# Minibinder edits against a Bacteroidota acyltransferase

The target is an acyltransferase from Bacteroidota.

Target sequence: MTGRDQFKKYELIINILVSVFKSLGRGGNLFLLKFFRNTNGKLGLLLRYVFLKNLAKKVGSNVSIQPGVFLFGLENIEFGNNVSIHPMCYIEGAGGIIIGNDVSIAHSTTLISTSHTWDDISIPIKYNKEISSLIVIENDVWLGCAVRILSGVRLGTRSIVAAGAIVNKSFEKNSLIGGVPAKLIKKINEY

Starting binder sequence: DDSSSKALKLLQLIAELLLDIVKDDDDDDDDDDDDDDDDDDFNDVDNSSALFPVLLAIVFVLARRNGGKGIEDFFDVAFKFFVSVFFS

Backbone model:
């Protein structure tokens, strides 16, 4: 039974719990998302989805957040349908993140929508201004494990990012990319 | 009183649905990206241990919506469901 099928099976309790926990406001849902961060099994997946639904800008159906995932700036993050976020991912959305449909993000991958500047030489870099730039992961994208997606990156539909890549620029649809910094390896077959 | 009775029925329904999820965690998962490695051998303790905290959070919400009334009855329902899962 697929995750899509399991989501339908539990859709009633999901909708009830979203409604119940909505009254706790943003702070309550953030606390509970943190509290259940490492809860294993389908119960953990369901609870994190419920809190995510009350926190993120948009959440589609069948979005799974595995244990050990850290999420920040959720008010600026959109999740499409059928999205899997695997363990130990770090997703920082202060600059905005849009994740499309049918996306899988393998374990230990990082999405960071902000960067420090270094223009002001009179203060340490860590105190220089941050800039924000939207990350977009289009539909049917697979991010390998230990990938870093930097601010402002757009990954086109049906793209694959090899494990360990540091992606500091955008790539068109149907791209297999990898490396440090990431480069196009080849175009893959189209729909 | 009527609102307390409706809230108690909702809590009972939620508890039963959550119990179904805990029991379903013993089945094979057909997700294509399921990362359930060997951590499933903790499933009864981990799943049971999460059930009571989530039921307590629900009790808090329901009691607050009910002006603080009925919290002892809500807690009793949550506790009895947790005990039944833990000792089943």
């Amino acid at each position: 039974m697929t995750g899509r099928d399991q989501f339908k099976k539990y859709e009633l309790i999901i909708n009830i719990l979203v409604s119940v926990f909505k009254s706790l406001g943003r702070g309550g849902n953030l606390f509970l998302l943190k509290f259940f961060r490492n809860t294993n099994g389908k119960l953990g997946l369901l609870l994190r989805y419920v809190f995510l639904k009350n926190l993120a800008k948009k959440v589609g159906s069948n979005v799974s957040i595995q244990p050990g995932v850290f999420l920040f700036g959720l008010e600026n993050i959109e999740f499409g349908n059928n999205v899997s976020i695997h363990p130990m991912c770090y997703i920082e959305g202060a600059g905005g993140i849009i994740i499309g449909n049918d996306v899988s993000i393998a374990h230990s991958t990082t999405l960071i929508s902000t960067s420090h500047t270094w223009d002001d030489i009179s203060i340490p870099i860590k105190y220089n201004k941050e800039i924000s730039s939207l990350i977009v992961i289009e539909n049917d994208v697979w991010l390998g494990c230990a990938v870093r997606i930097l601010s402002g990156v757009r990954l086109g539909t049906r793209s694959i990012v090899a494990a360990g890549a540091i992606v500091n620029k955008s790539f068109e649809k149907n791209s297999l990319i990898g490396g440090v910094p990431a480069k196009l390896i080849k175009k893959i077959n189209e729909y | 009183d009527d609102s307390s009775s409706k809230a108690l029925k909702l809590l009972q329904l939620i508890a039963e649905l959550l119990l179904d999820i805990v029991k379903d965690d013993d089945d094979d998962d057909d997700d294509d990206d399921d990362d359930d490695d060997d951590d499933d051998d903790f499933n009864d303790v981990d799943n049971s241990s999460a059930l009571f905290p989530v039921l307590l959070a629900i009790v808090f919400v329901l009691a607050r919506r009910n002006g603080g009334k009925g919290i002892e009855d809500f807690f009793d329902v949550a506790f009895k469901f947790f005990v039944s899962v833990f000792f089943s």

All structures and changes in binding described here are computed predictions, and none has been measured.

Trial 1. Asp20→Lys reverses a charge in the binder's first helix, where the aspartate only grazes target Tyr10. Predicted affinity is essentially unchanged, and the starting design remains the parent sequence. The lysine finds no lasting partner on the target, so this position probably lies too far toward the rim for its charge to matter much.

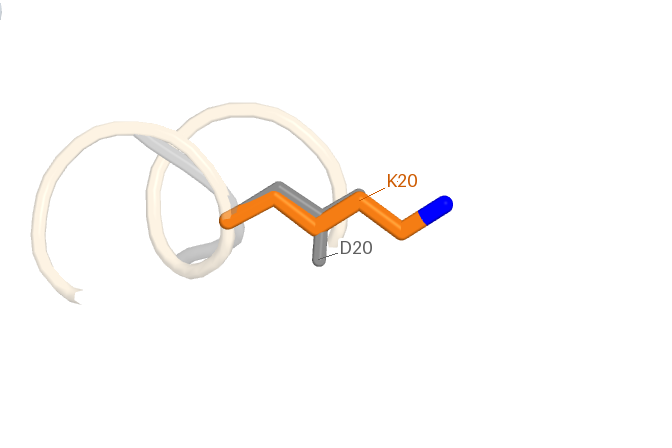
Asp20→Lys, with no target residue near enough to draw; close-ups show old side chains in gray, new ones in orange and target residues in blue. In every panel, a dashed line is a polar contact in that particular model; the text goes by what most predictions agree on, which may be fewer bonds.

Trial 2. Pro53→Ala replaces a proline in the binder's second helix that rests against target Phe35 and Phe36. The calculation favors the edit, and the variant becomes the parent sequence. Alanine touches the same two rings. Unlike proline, it has a backbone NH for helical hydrogen bonding, so the gain may come from a more regular helix that still offers a small nonpolar side chain.

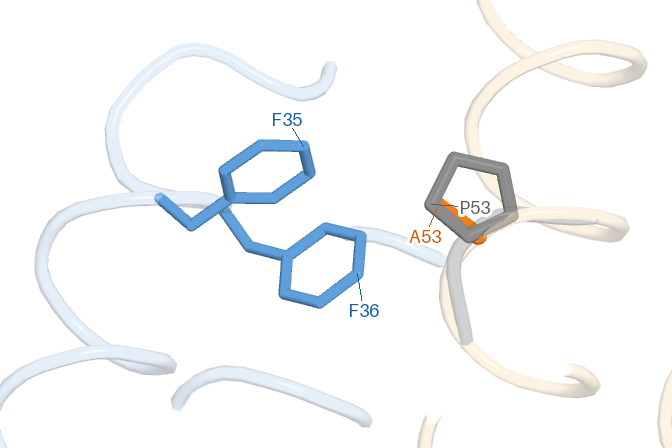
Pro53→Ala with target Phe35 and Phe36.

Trial 3. Leu51→Glu puts an acid in the second helix, at a position that lightly brushes target Leu43. It is strongly disfavored by the calculation and is dropped. The variant cannot be placed on the target with confidence, so its contacts are unknown. A charge may be costly beside this hydrophobic surface, or the leucine may support the binder's own fold.

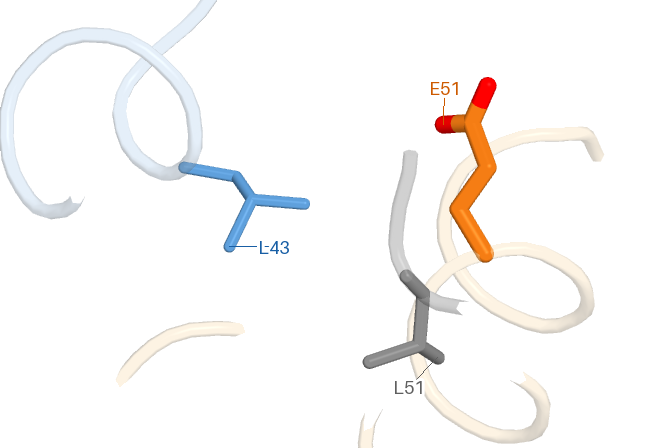
Leu51→Glu, overlaid on the parent's pose, with target Leu43.

Trial 4. Leu17→Gln, Asp25→Glu and Phe75→Leu are made together. Leu17 lies against target Ile13, while Asp25 contacts target Gly41 and Lys42 and hydrogen-bonds to the backbone of the latter. Phe75, in the third helix, has no regular target contact. Predicted affinity holds level, and the parent sequence stays. Gln17 and Glu25 keep the old contacts, and binder Asp20 gains a hydrogen bond to target Tyr10. Position 17 may be exposed enough to accept a neutral polar group.

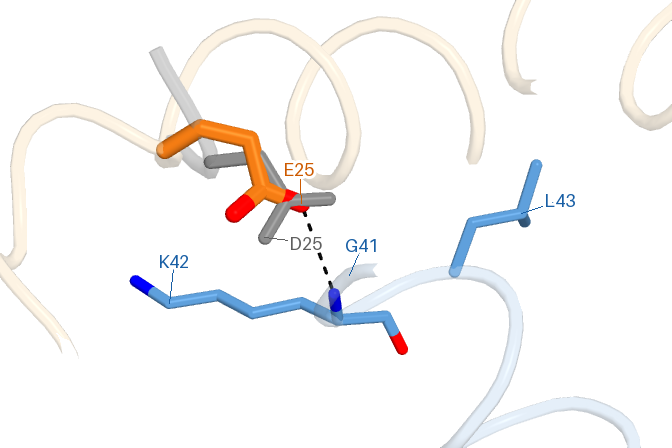
Asp25→Glu with target Gly41, Lys42 and Leu43.

Trial 5. Val61→Thr swaps a methyl for a hydroxyl in the second helix, where the valine meets target Val20, Phe21 and Leu24. The calculation shows no clear preference, and the edit is not kept. Threonine retains Val20 and Leu24 but loses Phe21. Elsewhere, binder Arg64 reaches target Leu24, Arg65 reaches target Ser23, and Asp25 bonds to the backbone of target Leu43. These gains may offset the lost nonpolar contact.

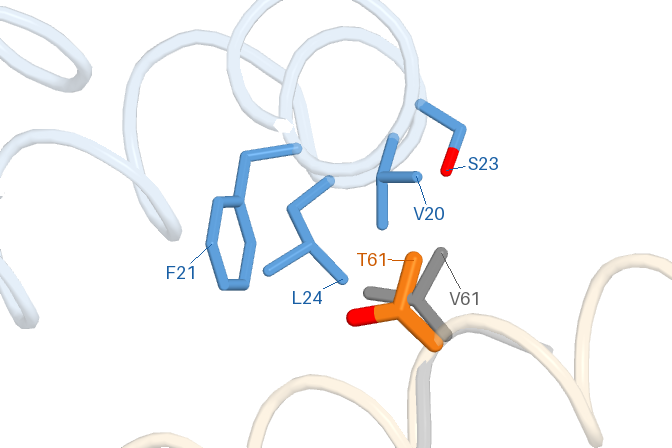
Val61→Thr with target Val20, Phe21, Ser23 and Leu24.

Trial 6. Leu17→Gln and Asp25→Glu are now combined with Asp46→Glu. In the parent sequence, Leu17 touches target Ile13, Asp25 engages the target loop at Gly41 and Lys42, and Asp46 skims target Asn40. The complex is predicted to be about as stable as before, so nothing carries forward. Gln17 and Glu46 contact what their predecessors did, but Glu25 only grazes Lys42, without the backbone bond. Binder Asp20 again bonds to target Tyr10, perhaps compensating.

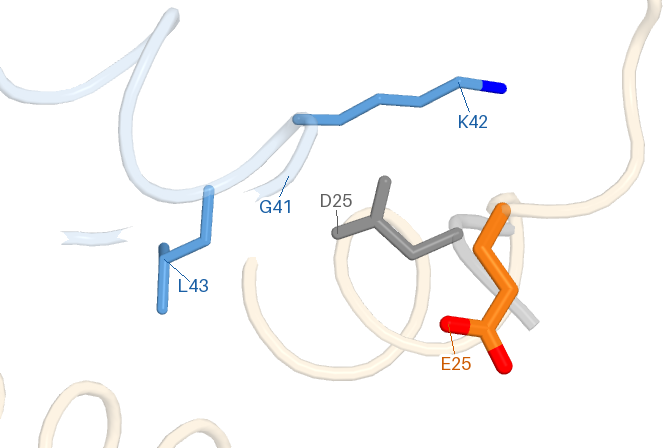
Asp25→Glu with target Gly41, Lys42 and Leu43.

Trial 7. Ser4→Thr, at a position with no regular target contact, accompanies Asp25→Glu and Val61→Thr. Asp25 sits against target Gly41 and Lys42, and Val61 against target Val20, Phe21 and Leu24. Predicted affinity rises, and all three edits enter the parent sequence. Glu25 hydrogen-bonds to the backbone of both Lys42 and Leu43 on the target, while Thr61 keeps Val20 and Leu24. Binder Leu17 adds target Leu12, Arg65 adds target Ser23, and Thr4 stays clear. The helices may be seated better overall, but no single edit can take the credit.

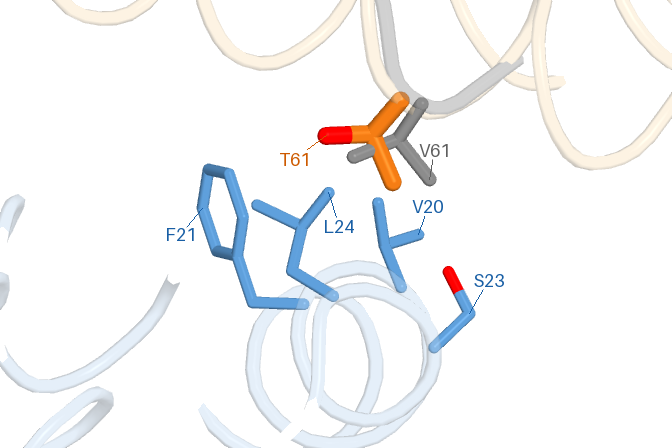
Val61→Thr with target Val20, Phe21, Ser23 and Leu24.

Trial 8. Leu19→Met, Asp20→Lys and Ala78→Gly change residues that do little at the interface, with only Asp20 brushing target Tyr10. The set is predicted to destabilize the complex and is discarded. None of the new residues holds a target contact, and the salt bridge to target Lys42 passes from binder Asp24 to Asp28. That shift may be costly, or glycine may weaken the third helix. Lys20 alone was neutral in trial 1.

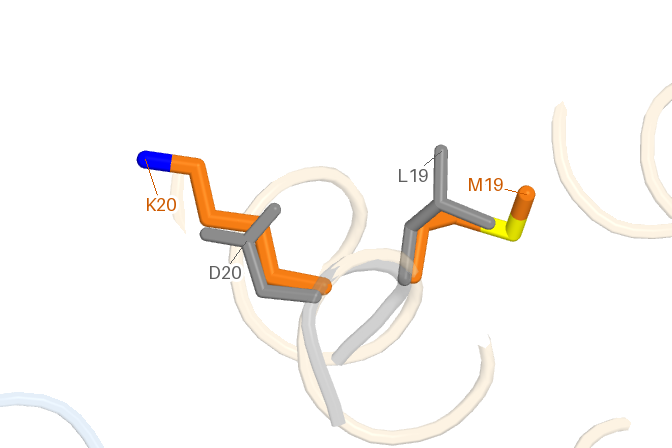
Asp20→Lys and Leu19→Met, with no target residue close enough to show.

Trial 9. Ile21→Val trims a carbon from a first-helix residue nestled among target Tyr10, Lys42, Leu43 and Leu46. There is little change in predicted affinity, and the parent sequence keeps isoleucine. Valine no longer reaches Leu46 but holds the others, which suggests that a smaller hydrophobic group covers enough of this site.

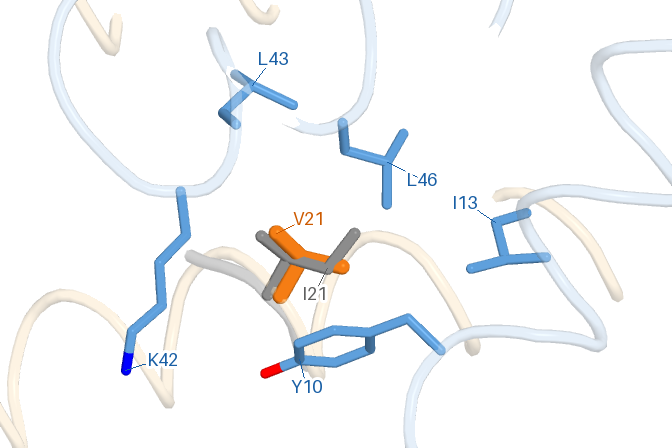
Ile21→Val with target Tyr10, Ile13, Lys42, Leu43 and Leu46.

Trial 10. Ala50→Gln, Val54→Tyr and Ala57→Leu enlarge three residues along one face of the second helix. Ala50 lightly touches target Phe36, Thr39 and Leu43, Val54 meets target Phe21 and Leu47, and Ala57 also meets Phe21. Predicted affinity falls sharply, and the edits are dropped. No reliable binding arrangement emerges. This face probably lies too close to the target for so much added bulk, though the edits cannot be judged separately.

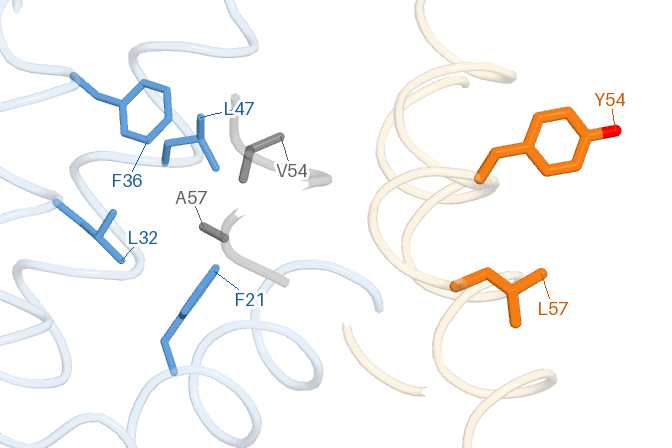
Val54→Tyr and Ala57→Leu, overlaid on the parent's pose, with target Phe21, Leu32, Phe36 and Leu47.

Trial 11. Glu25→Asp, Phe42→Met and Arg64→Tyr come together. Glu25 bonds to the backbone of target Lys42 and Leu43, binder Phe42 has no stable target contact, and Arg64 bonds to the backbone of target Ser23 and leans on target Leu24. The calculation rates the variant about equal to the parent sequence, which is retained. Asp25 keeps both bonds, so either acid can apparently serve. Met42 stays clear, Tyr64 only skims Ser23, and binder Asp24 loses its salt bridge to Lys42. New contacts from binder Asn47 to target Leu43 and from Arg65 to target Val20 may make up the difference.

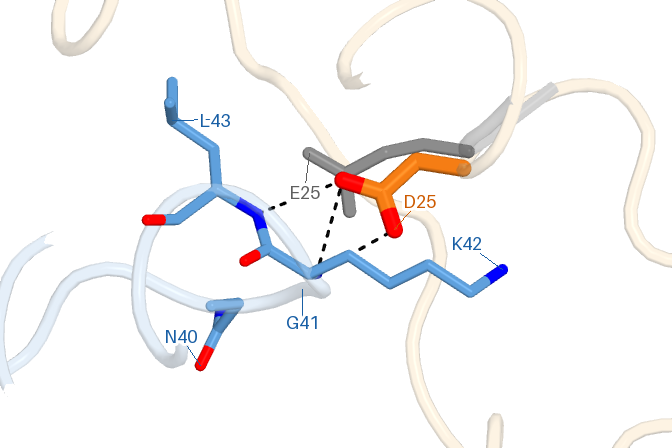
Glu25→Asp with target Asn40, Gly41, Lys42 and Leu43.

Trial 12. Leu13→Arg, Leu17→Lys and Leu51→Met replace three binder leucines. Leu13 grazes target Ile16, Leu17 lies against target Leu12 and Ile13, and Leu51 brushes target Leu43. The combination is disfavored by the calculation and set aside. Arg13 and Met51 keep the faint contacts, while Lys17 holds only Ile13. Two positive charges probably suit this nonpolar stretch of target helix poorly, although the methionine may also contribute.

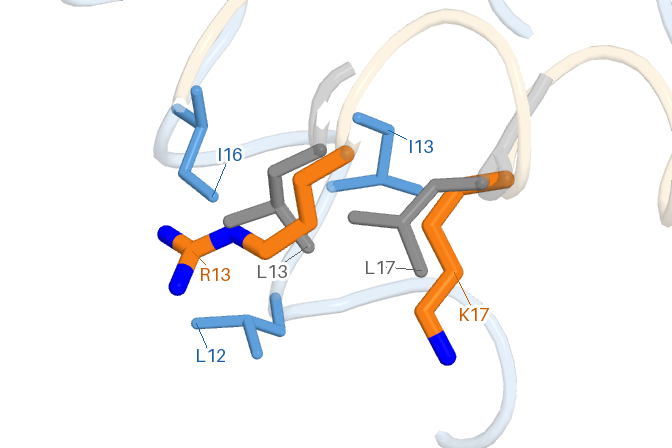
Leu17→Lys and Leu13→Arg with target Leu12, Ile13 and Ile16.

Trial 13. Leu13→Phe, Ile14→Met and Asp24→Tyr all fall in the first helix. Leu13 skims target Ile16, and Ile14 fits against target Ile13, Ile16 and Leu17. Asp24 forms salt bridges with target Lys9 and Lys42 and hydrogen bonds with target Tyr10 and Lys42. The edits are predicted to destabilize the complex severely and are not adopted. Phe13 settles against target Leu12 and Ile16, and Met14 trades target Leu17 for Val20. Tyr24 merely leans on Lys42. Losing the polar network is a likely cause, though binder Leu17 also loses target Leu12, and Phe60 loses target Leu24.

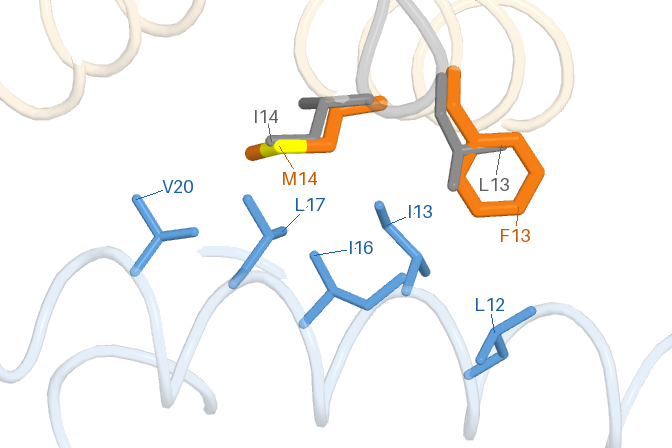
Ile14→Met and Leu13→Phe with target Leu12, Ile13, Ile16, Leu17 and Val20.

Trial 14. Leu17→Ile, Glu25→Asp and Leu51→Met are chemically conservative. Leu17 covers target Leu12 and Ile13, Glu25 bonds to the backbone of target Lys42 and Leu43, and Leu51 just reaches Leu43. Predicted affinity falls, leaving the parent sequence in place. Ile17 misses Leu12, Asp25 keeps only the Lys42 bond, Met51 still grazes Leu43, and binder Ile58 loses target Leu17. Small losses may add up. Trial 12 shares both Met51 and the missing Leu12 contact, so either could matter.

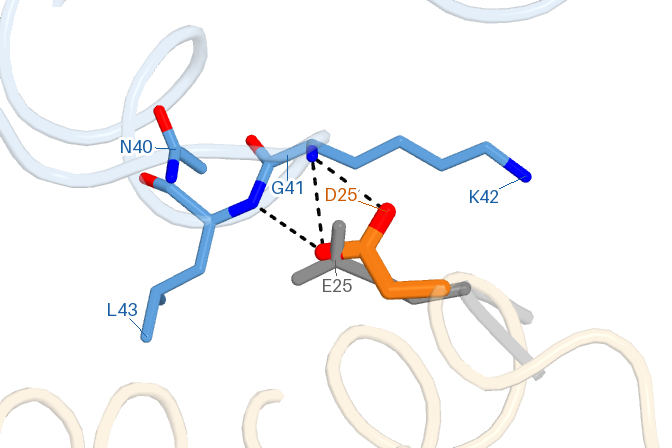
Glu25→Asp with target Asn40, Gly41, Lys42 and Leu43.

Trial 15. Asp31→Gln alters a binder loop residue with no lasting target contact. It comes with Ala57→Val, facing target Phe21, and Thr61→Tyr, facing target Val20 and Leu24. The calculation heavily disfavors the set, which is dropped. Gln31 stays clear, Val57 keeps Phe21, and Tyr61 exchanges Leu24 for target Ser23. Binder Leu17, Ile58 and Phe60 lose target Leu12, Leu17 and Leu24, respectively. The larger side chains plausibly prop the second helix away from the target.

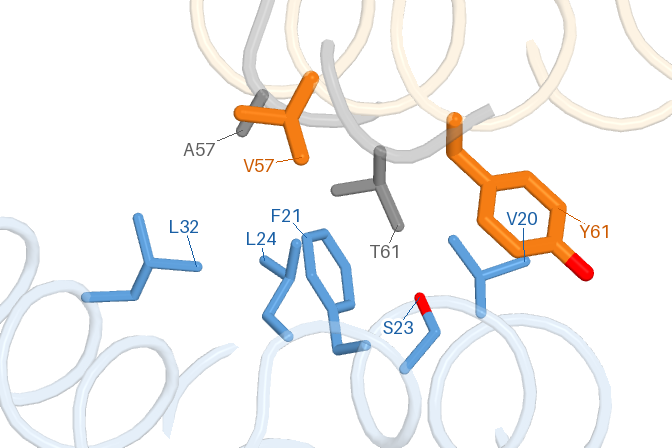
Thr61→Tyr and Ala57→Val with target Val20, Phe21, Ser23, Leu24 and Leu32.

Trial 16. Leu62→Glu charges a second-helix position that has only glancing contact with target Val20. Predicted affinity drops steeply, and the leucine stays. Glutamate grazes the same valine, and the only contact lost is between binder Leu17 and target Leu12. The contacts hardly explain so large an effect. Leu62 may help hold the binder's helices together.

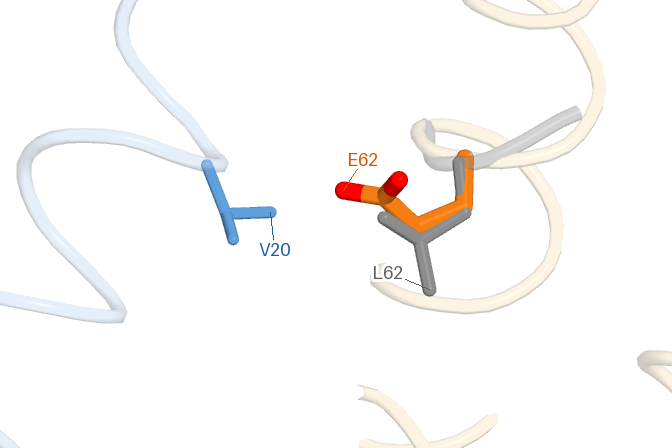
Leu62→Glu with target Val20.

Trial 17. Ile14→Met, Ala50→Asn and Ile58→Phe span two helices. Ile14 meets target Ile13, Ile16 and Leu17, Ala50 skims target Phe36, Thr39 and Leu43, and Ile58 meets target Leu17 and Phe21. A large destabilization of the complex is predicted, and the parent sequence stands. Met14 keeps its partners, Asn50 touches only Thr39, and Phe58 adds target Val20. Binder Leu18 and Ile21 gain target Ile13, but binder Leu17 loses target Leu12, and Arg64 loses its bond to target Ser23. The added bulk may shift the helices into a poorer fit despite the new contacts.

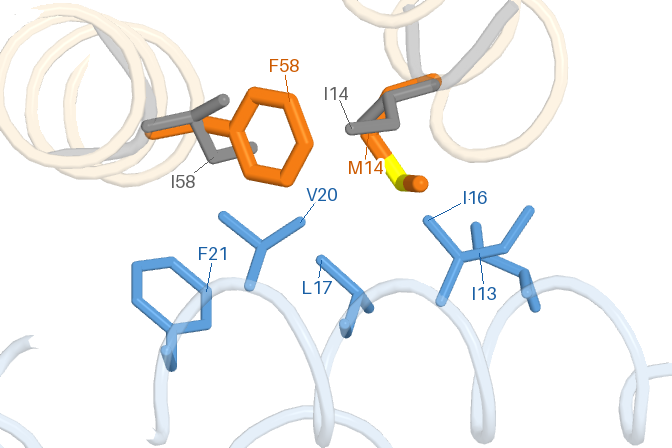
Ile14→Met and Ile58→Phe with target Ile13, Ile16, Leu17, Val20 and Phe21.

Trial 18. Ile21→Phe brings an aromatic ring to the site where isoleucine touches target Tyr10, Lys42, Leu43 and Leu46. The calculation neither favors nor disfavors it, and it is not kept. Phenylalanine retains these partners and adds a backbone hydrogen bond to Lys42. However, binder Ile14 loses target Ile13 and Leu17, and Asp24 loses its salt bridge to Lys42. The ring seems to fit at its neighbors' expense.

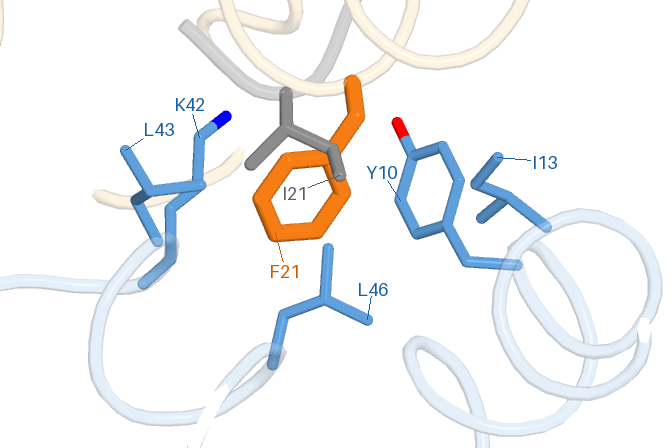
Ile21→Phe with target Tyr10, Ile13, Lys42, Leu43 and Leu46.

The best design is the parent sequence from trial 7, carrying Ser4→Thr, Asp25→Glu, Pro53→Ala and Val61→Thr. The calculation strongly favors it over the start and models its interface with confidence.

Final binder sequence: DDSTSKALKLLQLIAELLLDIVKDEDDDDDDDDDDDDDDDDFNDVDNSSALFAVLLAIVFTLARRNGGKGIEDFFDVAFKFFVSVFFS

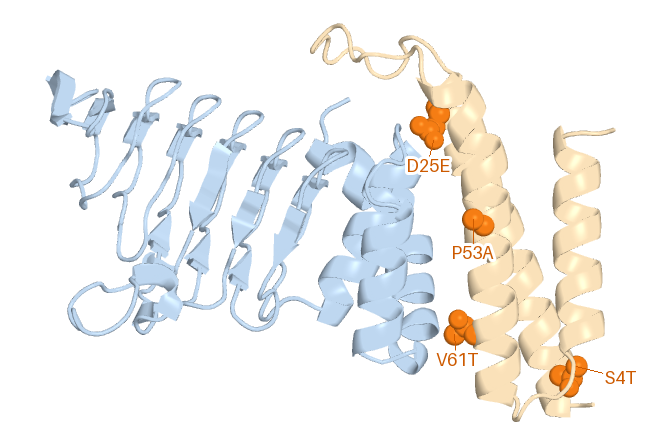
The final complex, with the target in pale blue, the binder in pale orange and side chains that differ from the start as orange spheres.

Against this target, the predictions favor two helices laid closely over a hydrophobic surface, with acids at one edge. On the binder's first helix, Ile14 and Leu17 cover target Leu12, Ile13, Ile16 and Leu17, and position 21 accepts valine, isoleucine or phenylalanine. Binder Asp24 pairs with target Lys9, Tyr10 and Lys42, while an acid at 25 bonds to the backbone of target Lys42 and Leu43.

On the second helix, the predictions favor compact side chains. Binder Ala53, preferred over proline, faces target Phe35 and Phe36. Val54, Ala57 and Ile58 surround target Phe21, and threonine or valine at 61 meets target Val20 and Leu24, with Phe60 and Arg64 alongside.

The clearest things to avoid are acids at binder positions 51 and 62, even though those leucines make little target contact. Variants that add bulk at 50, 54, 57, 58 or 61, put positive charges at 13 and 17, or replace Asp24 are also disfavored by the calculation, though that evidence comes only from combined edits.